A largely helical protein surface offers few free backbone groups, so a binder must recognize it mostly through side chains, covering the nonpolar ones without leaving polar ones buried and unpaired. The target here, coiled-coil-helix-coiled-coil-helix domain-containing protein 7 from Osmia, presents such a mixture of aromatic, aliphatic and charged residues. The binder is an antibody Fv.

Target sequence: MSKFKERAEQNLNARKQFTRNQEVENPCWKEHNISLKCLDKNNYDYEKCTLHFENYKTCKTFWKHVVTDRTIRNIQPALPLPEDREKVKAQYFS

Starting design: VH: QVQLQESGPGLVKPSETLSLTCTVSGGSDDFATSTWIRQPPGKGLEWIGYILLEGIFHYNPSLKSRVTISVDTSKSQFSLKLSSVTAADTAVYYCATIVETGGSPKNVSIVWGHGTTVTVSS VL: DIQMTQSPSSVSASVGDRVTITCRASQGIGGALAWYQQKPGKAPKLLIYAASKLQSGVPSRFSGSGSGTDFTLTISSLQPEDFATYYCQQLLNPPYTFGQGTKVEIK

Backbone model:
Amino acid sequence: MSKFKERAEQNLNARKQFTRNQEVENPCWKEHNISLKCLDKNNYDYEKCTLHFENYKTCKTFWKHVVTDRTIRNIQPALPLPEDREKVKAQYFS
Amino acid sequence: QVQLQESGPGLVKPSETLSLTCTVSGGSDDFATSTWIRQPPGKGLEWIGYILLEGIFHYNPSLKSRVTISVDTSKSQFSLKLSSVTAADTAVYYCATIVETGGSPKNVSIVWGHGTTVTVSS
Amino acid sequence: DIQMTQSPSSVSASVGDRVTITCRASQGIGGALAWYQQKPGKAPKLLIYAASKLQSGVPSRFSGSGSGTDFTLTISSLQPEDFATYYCQQLLNPPYTFGQGTKVEIK
């Protein structure tokens, strides 16, 4: 493998790990980015992005409550890993 | 310090709807798993249900569809409605919630209100 | 529904005694178990959550142990303010049922 190809693969892996770390730490990473993209598209006119801000707030509130609930119930990890979040969410909505 | 206080009518007629409010004070508007529990005179504790967020709730099957729990975060309140009450619904009613301690969702406690007596009688 | 059975229903004890209260779940609940103290005319007070985690402000003479189906609350040296009724509660699956209570009274 050439050194150029090896460096390109290392850079790709580092970007994947950064994205993974953001998703592990912030269950609302996508909702946050949607809000930021709305602001960029609308020259930071906050009133045009209210729906996205409320969606992000609702997402944060949900997962915060899920973490406190799982903590008192002694379920670990308290914040589910990204791959488990849809299953856990479905359990709360059932 | 987070404090909870129940309020509502102490006397309810049979077949009517019991309606109680829990007011949360002494902290941020940051409370979770808003819960109602009751205790009939001289008896043990019975879990009624909880609400996590609007649309996310669980109720005790023994009370079936008679229970509605709702939350109003703008007022730091959550409520219980119990329809079609009978003498069997006479109890002390408690609210409870999970709160964060130390500013982290990983450090939690369960805080209870003081309880309010509801008597179902003609 | 998960049933919680406490033993004994009551215990008569003296100040300084070691008191042990047990709680059995009808199916495994891991460590999703809380213990409460209730004095007459008062709301229950959380003592232990997650089976063994002592709540802040609760005296160290209280301890909890167990996992799965069998749980124990221990008071290592009973004090006058410990005469009360104790409840366990499972927190694994709704309905979050309580045990029937254990009354600790003066001998």
């Amino acid at each position: 493998m050439s050194k150029f190809k090896e460096r390109a693969e290392q850079n790709l892996n580092a970007r994947k790990q950064f994205t993974r770390n953001q998703e592990v730490e912030n269950p609302c990473w996508k909702e946050h980015n949607i809000s930021l993209k709305c602001l960029d598209k609308n020259n930071y006119d906050y009133e045009k992005c209210t729906l996205h801000f409320e969606n992000y707030k609702t997402c944060k509130t949900f997962w915060k409550h899920v973490v406190t609930d799982r903590t008192i119930r002694n379920i670990q990890p308290a914040l589910p890993l990204p791959e488990d979040r849809e299953k856990v969410k479905a359990q709360y909505f059932s | 310090q987070v404090q909870l206080q129940e309020s509502g009518p102490g006397l309810v007629k049979p077949s009517e709807t019991l309606s109680l409010t829990c007011t949360v004070s002494g902290g941020s508007d940051d409370f979770a798993t808003s819960t109602w529990i009751r205790q009939p005179p001289g008896k043990g504790l019975e879990w009624i249900g909880y609400i996590l967020l609007e649309g996310i709730f669980h109720y005790n099957p023994s009370l079936k569809s008679r229970v509605t729990i709702s939350v109003d975060t703008s007022k730091s309140q959550f409520s219980l409605k119990l329809s079609s009450v009978t003498a069997a619904d006479t109890a002390v009613y408690y609210c409870a919630t999970i709160v964060e301690t130390g500013g982290s969702p990983k450090n939690v406690s369960i805080v209870w209100g003081h309880g309010t007596t509801v008597t179902v009688s003609s | 529904d998960i049933q919680m059975t406490q033993s004994p229903s009551s215990v008569s004890a003296s100040v300084g005694d070691r008191v042990t209260i047990t709680c059995r779940a009808s199916q495994g609940i891991g460590g999703a178990l809380a213990w409460y103290q209730q004095k007459p005319g008062k709301a229950p007070k959380l003592l232990i959550y997650a089976a063994s985690k002592l709540q802040s402000g609760v005296p160290s003479r209280f301890s909890g142990s167990g996992s799965g189906t069998d749980f124990t609350l221990t008071i290592s040296s009973l004090q006058p303010e410990d005469f009360a009724t104790y409840y366990c509660q499972q927190l694994l699956n709704p309905p979050y049922t309580f045990g029937q209570g254990t009354k600790v009274e003066i001998k």

All structures and effects on binding described here come from computational prediction, not from laboratory measurement. Binder residues carry the prefix H: (heavy chain) or L: (light chain), target residues carry none, and numbering is sequential along each chain.

At the outset, CDR-H2 rests against T61, F62, H65, Y92 and F93. CDR-H3 covers V67, T68, T71 and I72, while the light chain meets I72, R73 and N74.

With H:L52F, in CDR-H2, binding is predicted to improve. The leucine lies against F62, H65 and Y92; phenylalanine keeps these neighbors and reaches V66, although a backbone hydrogen bond to H65 disappears. The larger ring probably fills this aromatic-rich patch more completely. The variant becomes the current lead.

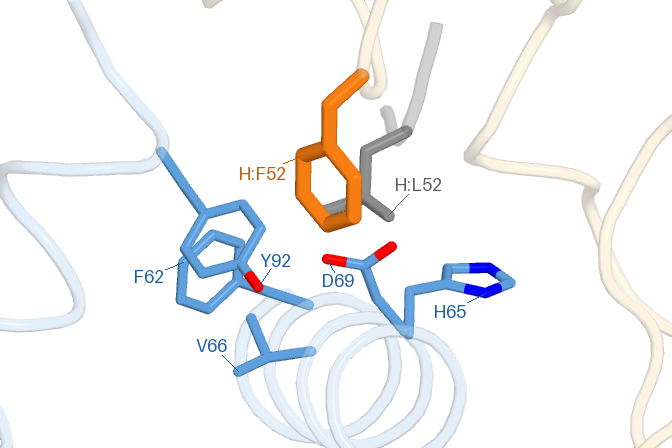
H:L52F beside F62, H65, V66, D69 and Y92, with the old side chain gray, the new one orange and target residues blue. In every panel, a dashed line is a polar contact in that particular model; the text counts only contacts that most of the models share.

Together, H:E100S and H:V108T in CDR-H3 and L:Y96W in CDR-L3 render the modelled binder less sticky. H:E100 has little contact to lose, but threonine at H:108 gives up the valine's packing on T68 and T71, keeping only I72, and tryptophan loses the tyrosine's hydrogen bond to R73. Either loss could be responsible.

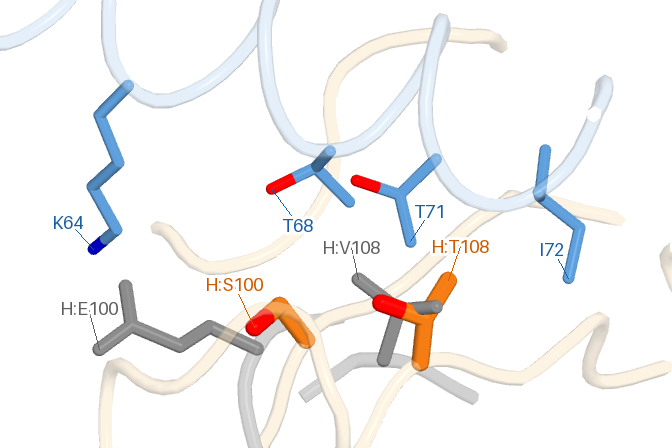
H:V108T and H:E100S with K64, T68, T71 and I72.

For L:A32S, in CDR-L1, the computed verdict is neutral. Packing against R73 gives way to a hydrogen bond with its backbone, apparently an even trade, and the lead retains alanine.

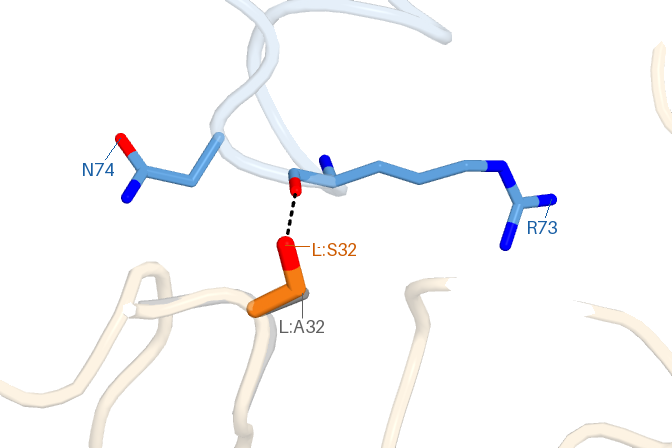
L:A32S with R73 and N74.

The predicted effect of H:F52I with L:A32D is strongly unfavorable. The model cannot place this variant reliably, so its contacts are unknown. Removing the ring from the F62 patch and putting a carboxylate near the R73 backbone are both plausible causes.

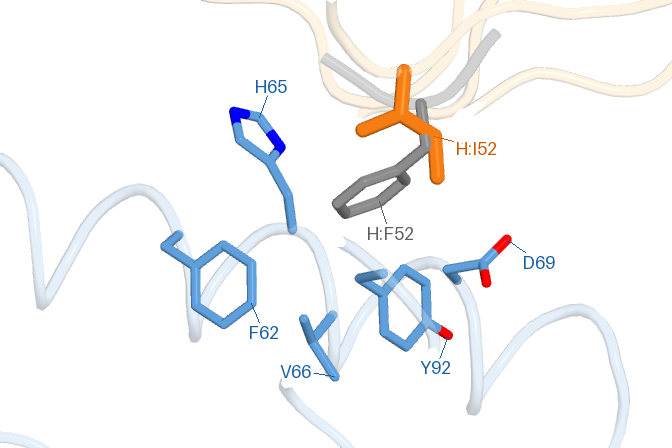
H:F52I laid onto the earlier design's pose, with F62, H65, V66, D69 and Y92.

With H:L53F in CDR-H2 and the framework mutation L:Y49H, the modelled complex seems about as tightly bound. H:53 moves from H65 to T58, T61 and F62, while histidine maintains the contact with I72. The wider reach brings no evident benefit, and neither mutation is kept.

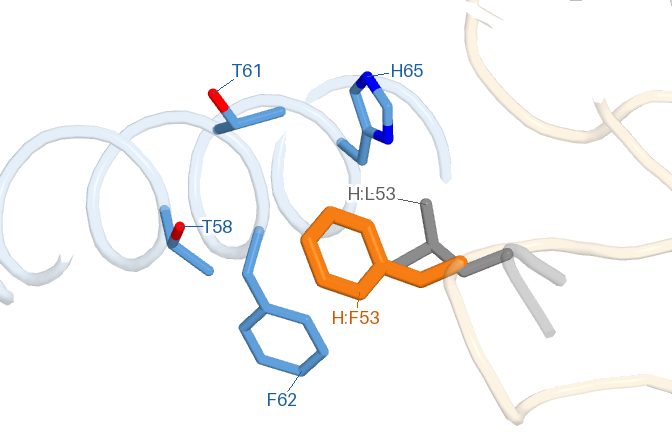
H:L53F with T58, T61, F62 and H65.

When H:F31Y in CDR-H1 is paired with L:Y49V, predicted binding worsens. Either ring at H:31 merely grazes H65, and valine still meets I72. H:P105 loses contact with K64, but these small changes do not clearly explain the decline.

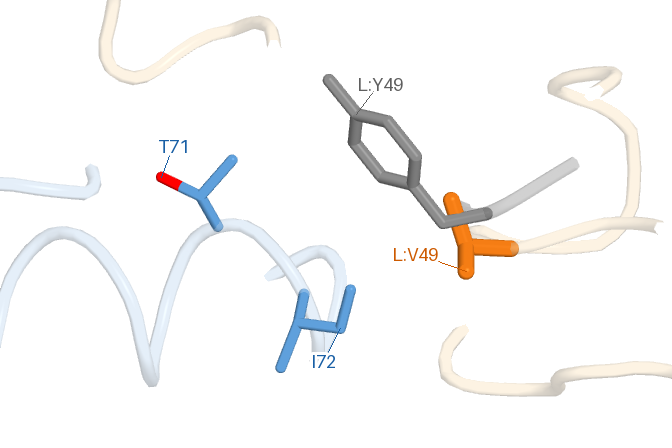
L:Y49V with T71 and I72.

H:T33S, in CDR-H1, and H:F52E are expected to make the binder less sticky. Serine loses the threonine's marginal contact with D69. Glutamate makes a backbone hydrogen bond to H65 but abandons all the ring's packing. A negative charge between a nonpolar patch and the acidic D69 is the likelier cause.

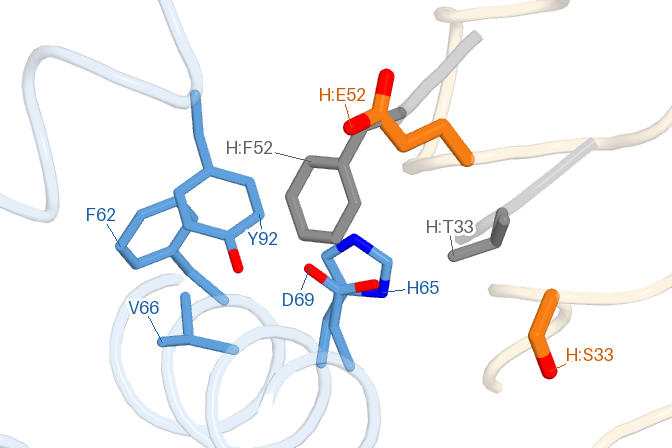
H:F52E and H:T33S with F62, H65, V66, D69 and Y92.

For H:T33Q with H:K106Y, in CDR-H3, the computed verdict is a gain. The longer glutamine hydrogen-bonds to D69, which threonine hardly reaches. Tyrosine settles against V67 and A78, where lysine only brushes V67 and T71, and H:P105 gains a backbone hydrogen bond to T71. Both side chains appear to match their surroundings, though their contributions cannot be separated. Both pass into the current lead.

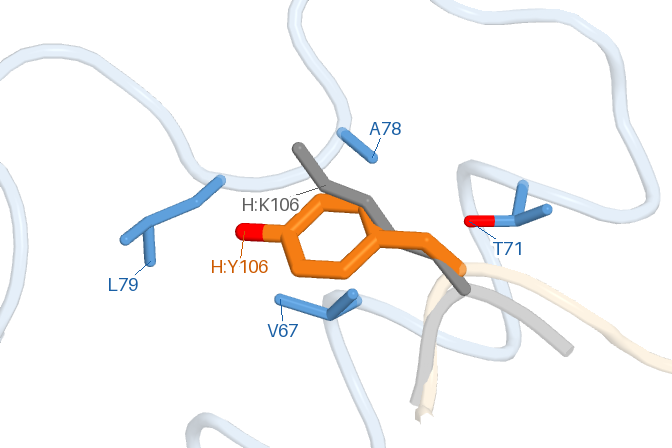
H:K106Y with V67, T71, A78 and L79.

The predicted effect of H:V108P is neutral. Proline retains T71 and I72 but releases T68, while H:P105 exchanges its hydrogen bond to T71 for contact with K64. A compact nonpolar residue seems sufficient here, and valine stays.

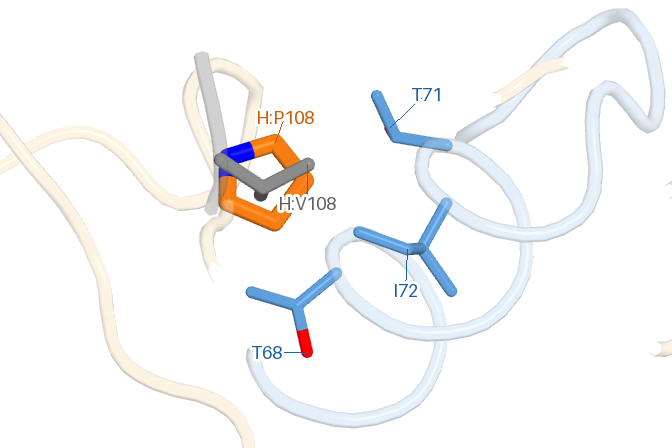
H:V108P with T68, T71 and I72.

With H:I56Y, in CDR-H2, the modelled complex seems no tighter or looser. Contact shifts from Y92 and F93 to Q91 and Y92, apparently relocating the packing without improving it. Isoleucine is retained.

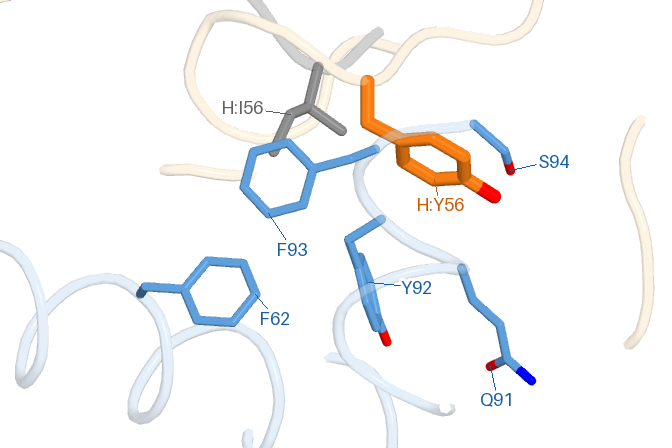
H:I56Y with F62, Q91, Y92, F93 and S94.

In the case of H:F52Y with H:Y106W, binding is predicted to weaken. Tyrosine at H:52 hydrogen-bonds to D69 and stays against Y92 but leaves F62, H65 and V66, as though its hydroxyl draws the ring out of the patch. Tryptophan keeps V67 and loses A78. Aromatic character alone does not preserve the packing at either position.

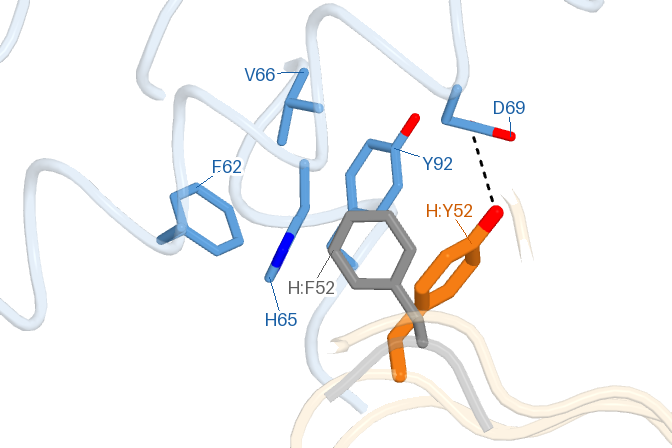
H:F52Y with F62, H65, V66, D69 and Y92.

H:P105S, in CDR-H3, and L:Y96Q leave the modelled binder about as sticky as before. Serine preserves the V67 contact and the hydrogen bond to T71, which uses backbone atoms. Glutamine gives up what is now only a faint contact with R73, and H:E100 trades a salt bridge with K64 for packing on T68. The lead is unchanged.

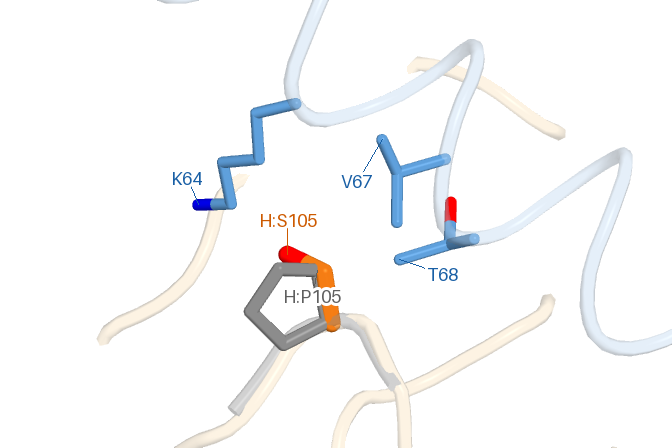
H:P105S with K64, V67 and T68.

For H:I98Y with H:Y106V, both in CDR-H3, the computed verdict is a loss. Tyrosine at H:98 adds T68 and D69 to the contact with I72, but valine reaches neither V67 nor A78, and the H:P105 hydrogen bond to T71 disappears. Lost coverage at H:106 may be responsible, although crowding at H:98 cannot be excluded.

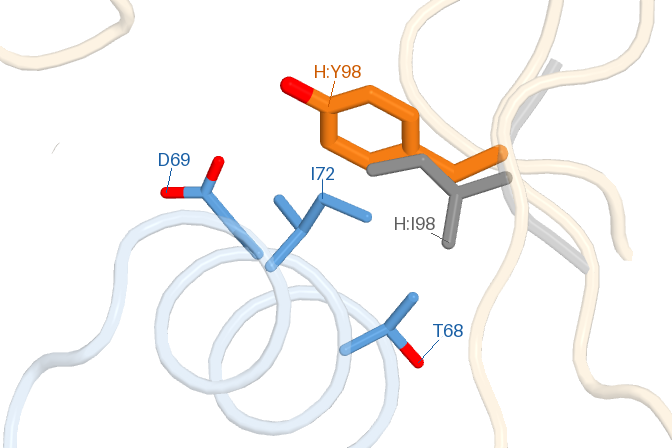
H:I98Y with T68, D69 and I72.

The predicted effect of combining H:G55P in CDR-H2, H:I98L and L:A32S is favorable. Proline just reaches F93, where glycine has no stable contact, and may stiffen the loop. Leucine adds T68 to I72, and serine again bonds to the R73 backbone. New hydrogen bonds join H:Q33 to the D69 backbone and L:G31 to N74, while H:D30 loses its salt bridge with K64. Since L:A32S alone is neutral in an earlier lead, the gain probably involves the heavy-chain mutations or the combination. All three enter the current lead.

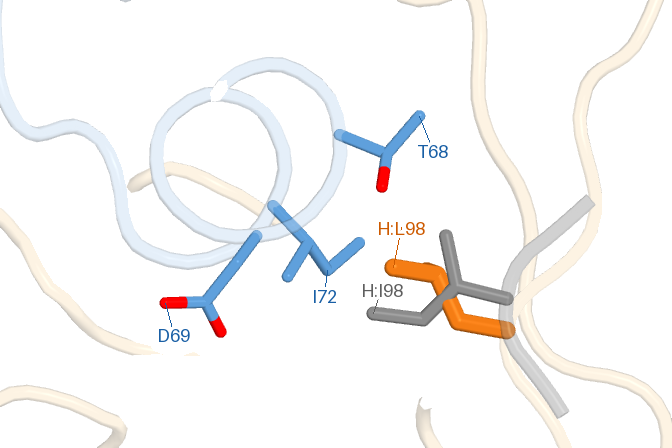
H:I98L with T68, D69 and I72.

With H:H58K, in CDR-H2, the modelled complex seems just as tightly bound. Lysine reaches the S94 backbone, whereas histidine has no steady partner, but H:Q33 loses its bond to the D69 backbone. The changes may cancel, and histidine remains.

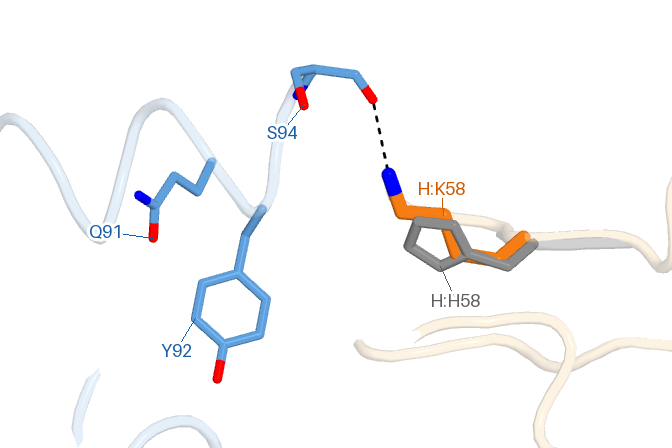
H:H58K with Q91, Y92 and S94.

When H:F31D accompanies H:V108P, predicted binding declines. Aspartate forms a salt bridge with K64 from a previously unengaged position, and H:D30 pairs with K57, but both H:D30 and H:A32 leave H65. Proline again releases T68. Its earlier neutrality suggests that the rearrangement of CDR-H1 is the greater cost.

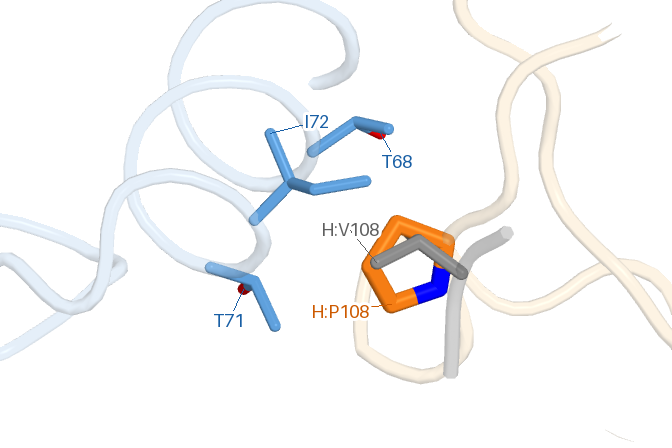
H:V108P with T68, T71 and I72.

H:A32F in CDR-H1, H:I110L in CDR-H3 and L:L91I in CDR-L3 are together expected to render the binder less sticky. Phenylalanine spreads from H65 onto K64 and T68, while neighboring H:Q33 loses its hydrogen bonds to H65. H:110 lets go of I72, which L:91 picks up while keeping its hold on R73. The bulky ring may displace useful polar contacts, but no single mutation can be blamed.

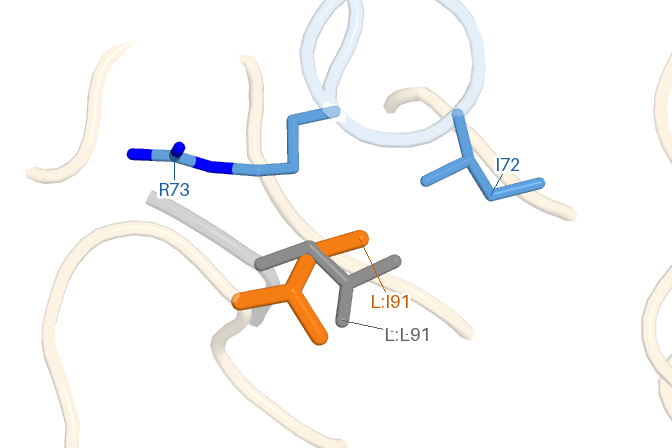
L:L91I with I72 and R73.

The best design overall carries H:T33Q, H:L52F, H:G55P, H:I98L, H:K106Y and L:A32S. It is predicted to bind far better than the starting design, with moderate confidence in the modelled interface.

Final design: VH: QVQLQESGPGLVKPSETLSLTCTVSGGSDDFAQSTWIRQPPGKGLEWIGYIFLEPIFHYNPSLKSRVTISVDTSKSQFSLKLSSVTAADTAVYYCATLVETGGSPYNVSIVWGHGTTVTVSS VL: DIQMTQSPSSVSASVGDRVTITCRASQGIGGSLAWYQQKPGKAPKLLIYAASKLQSGVPSRFSGSGSGTDFTLTISSLQPEDFATYYCQQLLNPPYTFGQGTKVEIK

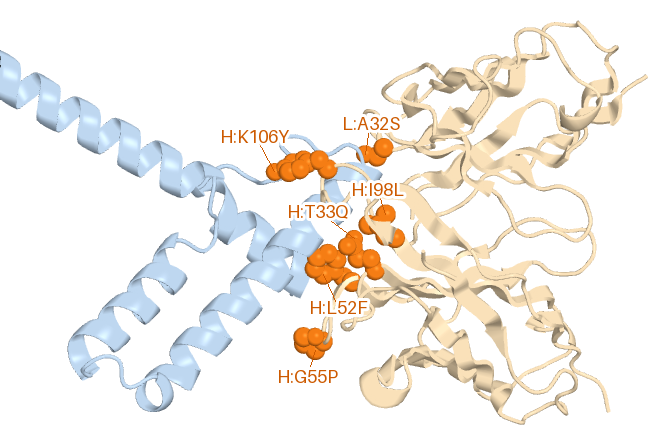
The final complex, with the target pale blue, the binder pale orange and side chains that differ from the start as orange spheres.

For this target, the predictions favor phenylalanine at H:52, set against F62, H65, V66 and Y92; this is the only gain isolated to a single mutation. Supported in combination are glutamine at H:33, hydrogen-bonding to H65, T68 and D69, tyrosine at H:106, spanning V67 and A78, and proline at H:55. Aliphatic side chains at H:98, H:108 and H:110 enclose I72, while a small residue at L:32 and the CDR-L3 backbone hold R73. H:53, H:56, H:58 and H:105 appear more tolerant.

The predictions disfavor variants that put charged, hydroxyl-bearing or β-branched residues at H:52, lose A78 from H:106, or disturb CDR-H1 around H65, although each such change is seen only alongside others. An added salt bridge or peripheral hydrogen bond is not enough for a predicted gain, least of all when it displaces existing packing.